How does a nanobody hold on to a surface that mixes strand backbone, greasy side chains and charges of both signs? Every polar group it covers gives up water and needs something in return, while the nonpolar parts have to be matched in shape. That is the problem posed by our target, an NADH:ubiquinone oxidoreductase intermediate-associated protein 30 domain-containing protein from Gammaproteobacteria.

Here is the target: MKYILIFLTSICLNTFAMNEWFAYTDNVMGGKSELVAQQNQDVIKLSGTVSTKNNGGFVRLATNPNIASNDIKGIRFLAKGNNEVYDLHVSLKGMKMPPWSFFSKKFSVRDEWSEYQIEFTEFEKYGYSARSFNPKNIRELSFAGYGRDFTVDLELKDIELY

And here is the starting nanobody: EVQLVESGGGVVQPGGSLRLSCAASGFVSDFANLYWYRQAAGIERELIAAITSDEYADYVDSVKGRFTISRDNSENTMYLQMNSLRAEDTGLYYCARNRALQINEPDRSGLIWGQGTLVTVSS

Predicted structure:
């Protein structure tokens, strides 16, 4: 007898799915960073280098979350990588595009899968909290290697808004 | 599999106008940032204009006030309106966009490029 198991997770779907990801680097402005991104079902692997040459210094994995609810408080995900510090970046509608304008929060990645939960109020721009920005105004949410020369080795899974 | 095709280039006198188009084929997300680049002979390709998915436009100083980037997501087309053209605007104009990730296929980060359209400003 063959059963179809409907797996019910304990996590309520309070968010719109982030189904489409784009990878880009400072090559858009003449920089020399390199990124290879691959999605294997629910795992995204990023590998490459951040180079600050030519006024560059970033790689990004980005999405438009298209948030429709003001009840969304933050982002939750699992990550594993090369013991480096990575960034989350948010740009809002009406702001200049990254890299020229964004709110940010840094997170330290370990060499084993670890859970991260970061509220939008933890993001900062110029030392100011993002307490007033409305999640529905987010144009771009990205995971980034940023601001220094280093090797990118990062795996991400179970990326959700909560 | 997204392909970009520029059109609208040509020869124009100084002070004239041209409108470039960049048509995308294949499935195109509204999310993508879109870009115009130009390349003069003997010079590296330079970014001149960018437009976000919510139509926020940004320009380099040398084209501000003369060029306008726009997009029509329902037609998967981007435009560059070029006014008050100068001899130094002569070059090959490229449109570009971000790549979307594909399940189970590695993607190099980078842009998808068109083949370019030539703009010549001469008297």
């Amino acid at each position: 007898m063959k059963y179809i198991l409907i797996f019910l997770t304990s996590i309520c779907l309070n968010t719109f799915a982030m189904n489409e990801w784009f990878a880009y680097t400072d090559n858009v402005m003449g920089g020399k960073s390199e990124l290879v991104a691959q999605q294997n079902q629910d795992v995204i692997k990023l590998s490459g280098t951040v180079s600050t040459k030519n006024n560059g210094g970033f790689v990004r994995l980005a999405t438009n979350p298209n948030i429709a609810s003001n009840d969304i408080k933050g982002i939750r995900f699992l990550a594993k990588g090369n013991n480096e510090v990575y960034d989350l970046h948010v740009s809002l509608k009406g702001m200049k595009m990254p890299p020229w304008s964004f709110f940010s929060k840094k997170f330290s990645v370990r060499d084993e899968w670890s859970e991260y939960q970061i509220e939008f109020t933890e993001f900062e721009k110029y030392g100011y909290s993002a307490r007033s920005f409305n999640p529905k105004n987010i144009r771009e949410l990205s995971f980034a290697g940023y601001g220094r020369d280093f090797t990118v080795d990062l795996e991400l899974k179970d990326i959700e808004l909560y | 599999e997204v392909q970009l095709v520029e059109s609208g280039g040509g020869v124009v006198q100084p002070g004239g106008s041209l409108r470039l188009s960049c048509a995308a084929s294949g499935f195109v997300s509204d999310f993508a940032n879109l870009y115009w680049y130009r390349q003069a002979a003997g010079i590296e390709r330079e970014l001149i204009a960018a437009i976000t998915s919510d139509e926020y436009a940004d320009y380099v100083d040398s084209v501000k006030g003369r060029f306008t980037i726009s997009r029509d997501n329902s037609e998967n087309t981007m435009y560059l309106q070029m006014n008050s053209l100068r001899a130094e605007d002569t070059g090959l104009y490229y449109c570009a966009r971000n790549r979307a990730l594909q399940i189970n296929e590695p993607d190099r980060s980078g842009l998808i490029w068109g083949q370019g359209t030539l703009v010549t400003v001469s008297s």

The structures and binding outcomes are all predictions, with no measurements behind them. Numbering runs sequentially along each chain and follows no antibody scheme. We compare each candidate with the current lead, the best design so far.

We begin with A100P, which has no appreciable effect on predicted binding when introduced into this binder. In CDR3, alanine and proline both rest against the target's Glu20. The loop apparently accepts a more rigid backbone without profiting from it, so we keep alanine.

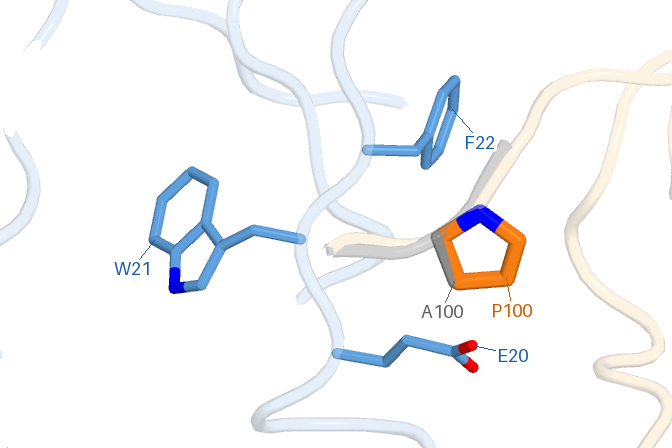
A100P is shown with the old side chain in gray, the new one in orange, and target Glu20, Trp21 and Phe22 in blue. These views use one predicted model apiece and draw its polar contacts as dashes; some don't hold up in repeat predictions, and the text doesn't count them.

Computed against the current lead, T52A comes out positive for binding. This CDR2 position touches target Met97 and Arg139 either way. Nearby, binder Asp54 gains a hydrogen bond to the backbone of target Gly94, while binder Asp58 loses its salt bridge to target Lys96. Removing threonine's branch may let the loop settle more comfortably. We carry Ala52 forward.

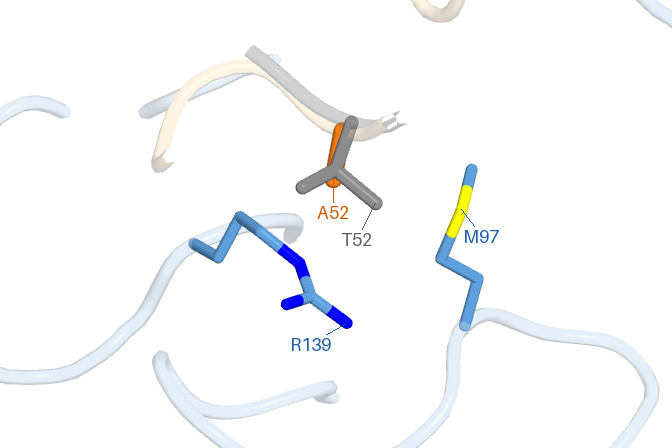
T52A is shown with target Met97 and Arg139.

The S29E variant is predicted to bind about as well as the current lead. In CDR1, serine hydrogen-bonds to target Glu20, whereas glutamate puts one negative charge beside another. That looks costly, but the salt bridge from binder Asp58 to target Lys96 returns, perhaps compensating. Serine stays.

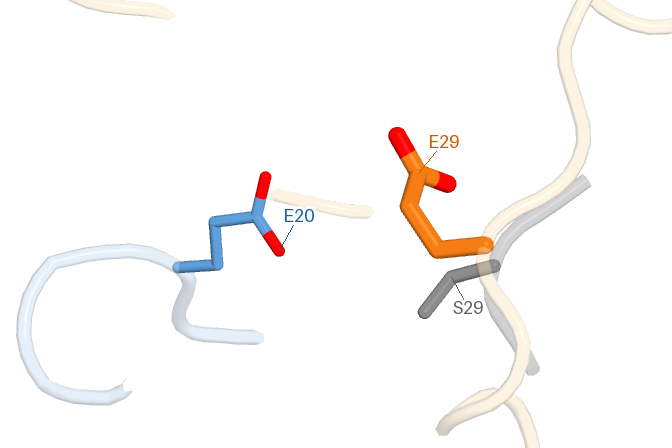
S29E is shown with target Glu20.

Introduced into the lead, D54S impairs predicted binding. The CDR2 aspartate lies against target Lys93 and Arg139, forming a salt bridge with the arginine and a hydrogen bond with the Gly94 backbone. Serine merely grazes Lys93, and binder Tyr56 loses touch with target Met95 and Lys96. This basic patch seems to call for a carboxylate, and we retain it.

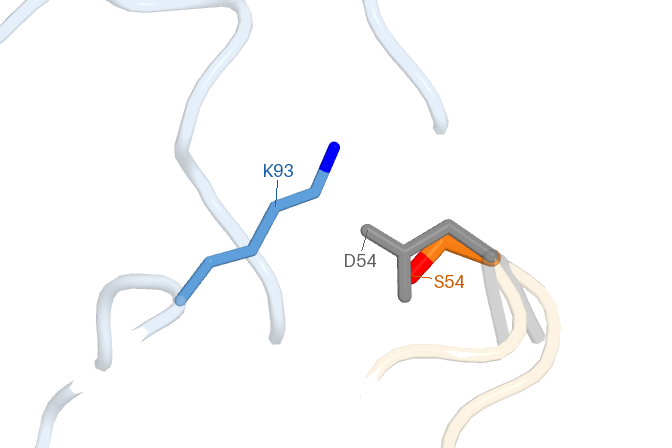
D54S is shown with target Lys93, the old binder overlaid on the new pose.

For G110D, the computed comparison with the current lead is flat. Neither residue at this CDR3 position makes a lasting contact with the target, which may be why the added charge is tolerated. A hydrogen bond appears elsewhere, between binder Ser53 and target Asn64, without evident benefit. We keep glycine.

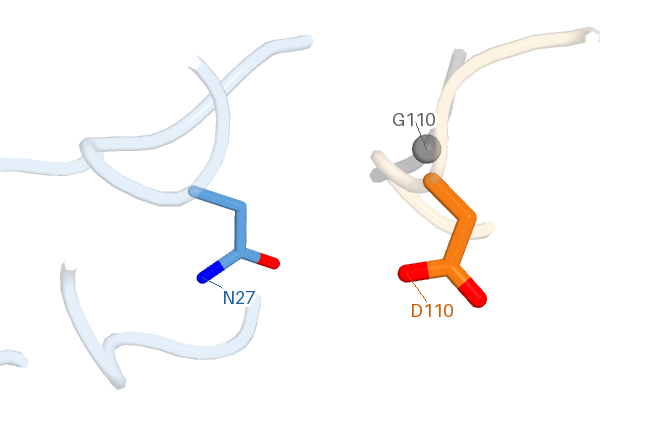
G110D is shown with target Asn27.

The Y56L variant is modelled as a worse binder than the current lead. The CDR2 tyrosine lies along target Gly94, Met95 and Lys96. Leucine contacts target Arg139 instead, and binder Asp54 loses its hydrogen bond to Gly94. A broad, flat ring probably covers this loop in a way that a branched aliphatic group cannot. Tyrosine remains.

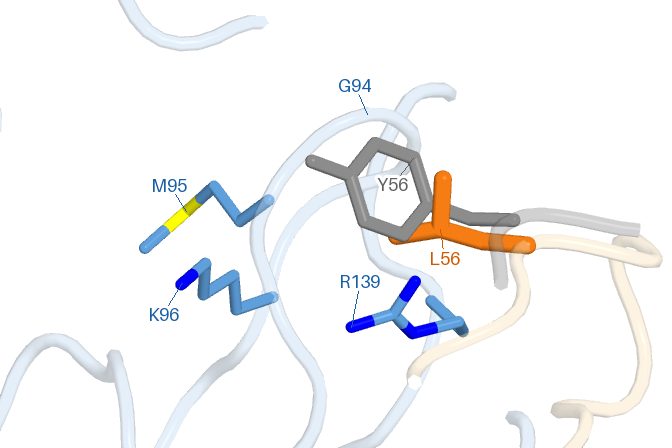
Y56L is shown with target Gly94, Met95, Lys96 and Arg139.

When we introduce S109A, predicted binding improves. In CDR3, both residues nestle against target Ala23, Tyr24 and Leu35, and both pair backbone to backbone with Leu35. Alanine gives up serine's additional hydrogen bond to that backbone, and binder Asn33 and Ala50 ease away from target Met97. My reading is that, in these largely nonpolar surroundings, the hydroxyl costs more to strip of water than its bond repays. Ala109 joins Ala52 in the lead.

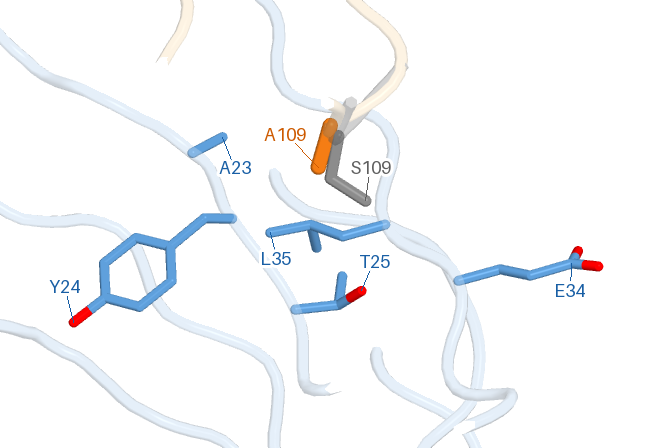
S109A is shown with target Ala23, Tyr24, Thr25, Glu34 and Leu35.

Set against the current lead, L101Y computes as negative for binding. This CDR3 leucine makes a backbone hydrogen bond with target Trp21 and fits among the target's Trp21, Phe22, Ala23, Ala37 and Leu61. Tyrosine loses the bond and only brushes Trp21. The pocket is presumably too tight for the longer ring with its polar tip, so we keep leucine.

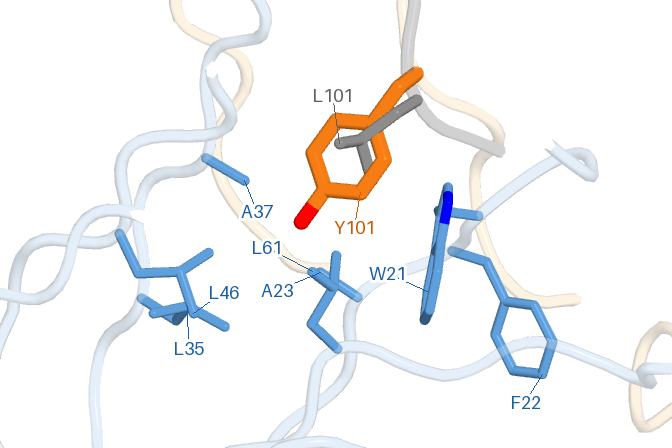
L101Y is shown with target residues including Trp21, Phe22, Ala23, Ala37 and Leu61.

The A50L variant is expected to be about as good a binder as the current lead. Alanine at this CDR2 position scarcely reaches target Met97, and leucine does no more. The extra hydrocarbon seems to find nothing further to cover, and the lead is unchanged.

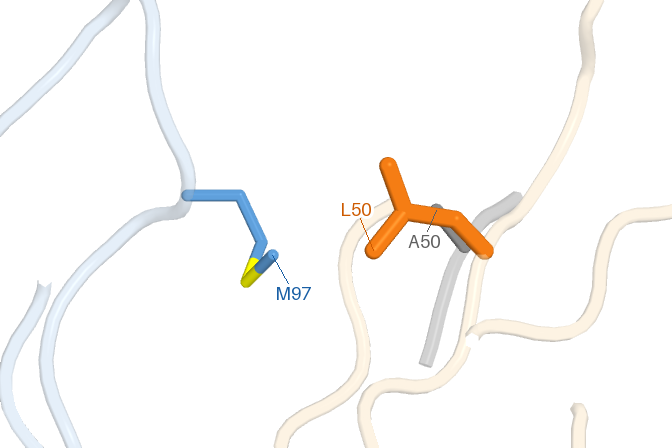
A50L is shown with target Met97.

Placed in this binder, D54Y severely impairs predicted binding. The salt bridge to target Arg139 and the hydrogen bond to target Gly94 both disappear, leaving the ring with glancing contacts to the target's Asn64, Asn66 and Lys93. Binder Tyr56 again comes off target Met95 and Lys96. Serine and tyrosine both remove the charge, and tyrosine's bulk may explain its heavier penalty. Aspartate stays.

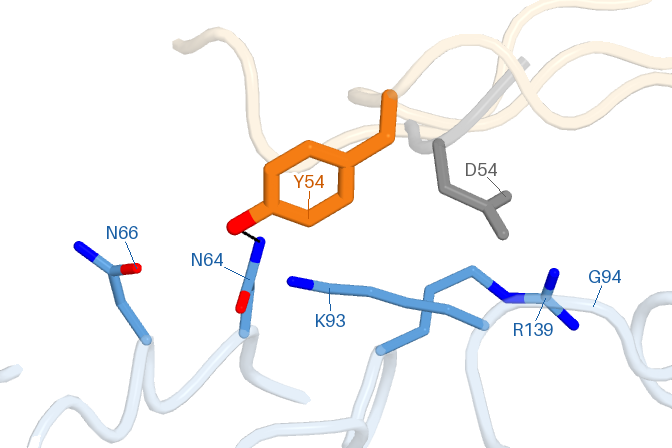
D54Y is shown with target Asn64, Asn66, Lys93, Gly94 and Arg139.

Computing D58E against the current lead gives essentially no change in binding. In the lead's model, this CDR2 aspartate does form its salt bridge with target Lys96. The longer glutamate exchanges that for packing against target Lys96 and Trp100. Since the bridge comes and goes between candidates, it probably contributes little. We stay with aspartate.

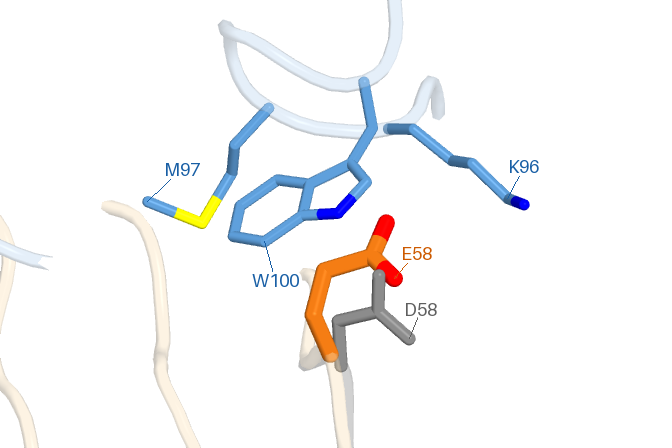
D58E is shown with target Lys96, Met97 and Trp100.

The A52V variant is predicted to be a far worse binder than the current lead. Valine keeps the contact with target Arg139 but loses Met97, and binder Tyr56 slips from target Met95 and Lys96 toward Lys93. Valine and threonine both branch at the beta carbon and both rank below alanine, which suggests there is little room near the backbone. Alanine holds its place.

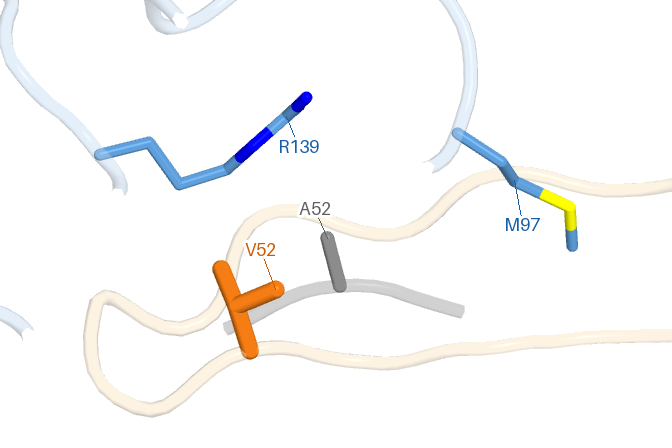
A52V is shown with target Met97 and Arg139.

Introducing I51P greatly weakens modelled binding. This CDR2 isoleucine hardly touches target Met97, and proline makes no steady contact, so little is lost directly. Its neighbours, however, are affected: Ala52 loses target Met97, and Asp54 loses its contact with target Lys93 and its bond to Gly94. Proline lacks an amide hydrogen and restricts the backbone, so it likely distorts CDR2. We keep isoleucine.

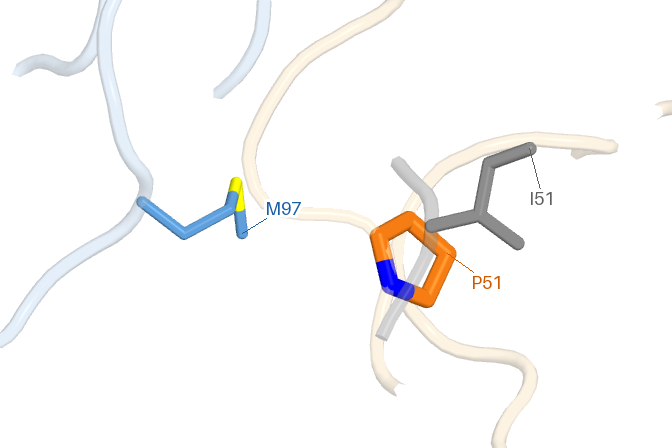
I51P is shown with target Met97.

For L111F, the computed outcome against the current lead is negative. Both side chains at this CDR3 position contact target Val28, and the contacts do not explain the difference. The rigid ring may simply fit less well. Leucine remains.

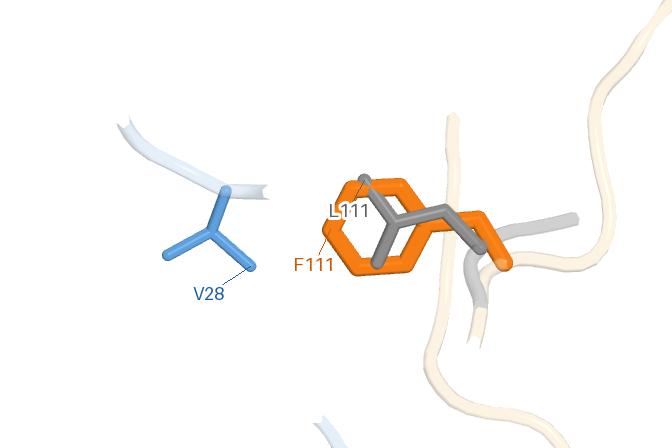
L111F is shown with target Val28.

The N98L variant is a better predicted binder than the current lead. In CDR3, asparagine touches target Phe22, while leucine reaches both Phe22 and Tyr24. Packing around Phe22 also shifts, with binder Ser29 gaining contact and binder Leu101 losing it. Replacing an amide with a hydrocarbon of similar size plausibly suits this aromatic patch, and we keep the substitution.

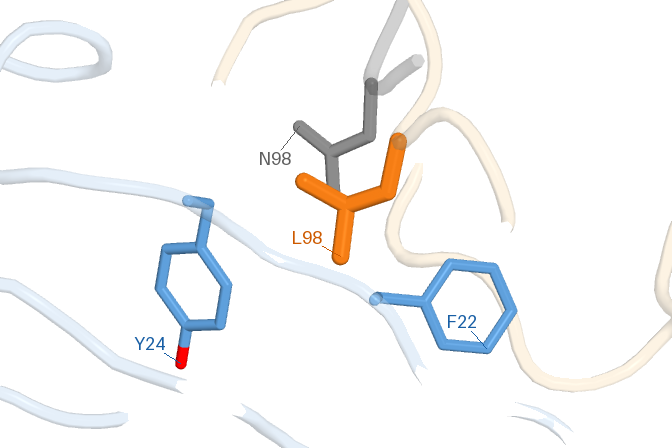
N98L is shown with target Phe22 and Tyr24.

The best design overall is therefore T52A+S109A+N98L. It is predicted to bind far better than the start, and its interface is modelled with confidence.

Here is its sequence: EVQLVESGGGVVQPGGSLRLSCAASGFVSDFANLYWYRQAAGIERELIAAIASDEYADYVDSVKGRFTISRDNSENTMYLQMNSLRAEDTGLYYCARLRALQINEPDRAGLIWGQGTLVTVSS

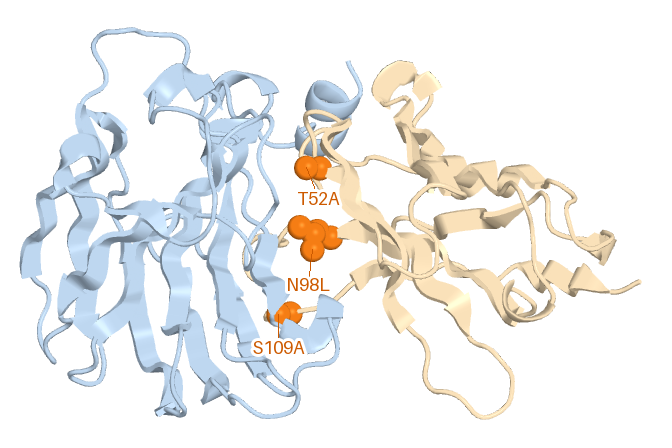
The whole final complex is shown with the target in pale blue, the binder in pale orange, and the side chains changed by T52A+S109A+N98L as orange spheres.

So what does this target want from a binder? The predictions favor a CDR3 that pairs its backbone with the target's, with binder Leu101, Asn104, Asp107 and Ala109 meeting target Trp21, Gln39, Ala37 and Leu35, respectively. Around those bonds they favor nonpolar side chains of closely matched size: leucine at binder position 98 against the aromatic patch, leucine at 101 in the pocket, alanine at 109, and leucine at 111 beside target Val28.

In CDR2, they favor a small alanine at 52, an aspartate at 54 to engage target Arg139 and Gly94, and a tyrosine at 56 lying along the target's loop. Binder positions 29, 50, 58, 100 and 110 tolerate the one substitution tried at each, with nothing gained. What the predictions advise against is beta branching at 52, proline at 51, losing the charge at 54, trading the ring at 56 for leucine, and putting aromatic rings in place of the leucines at 101 and 111.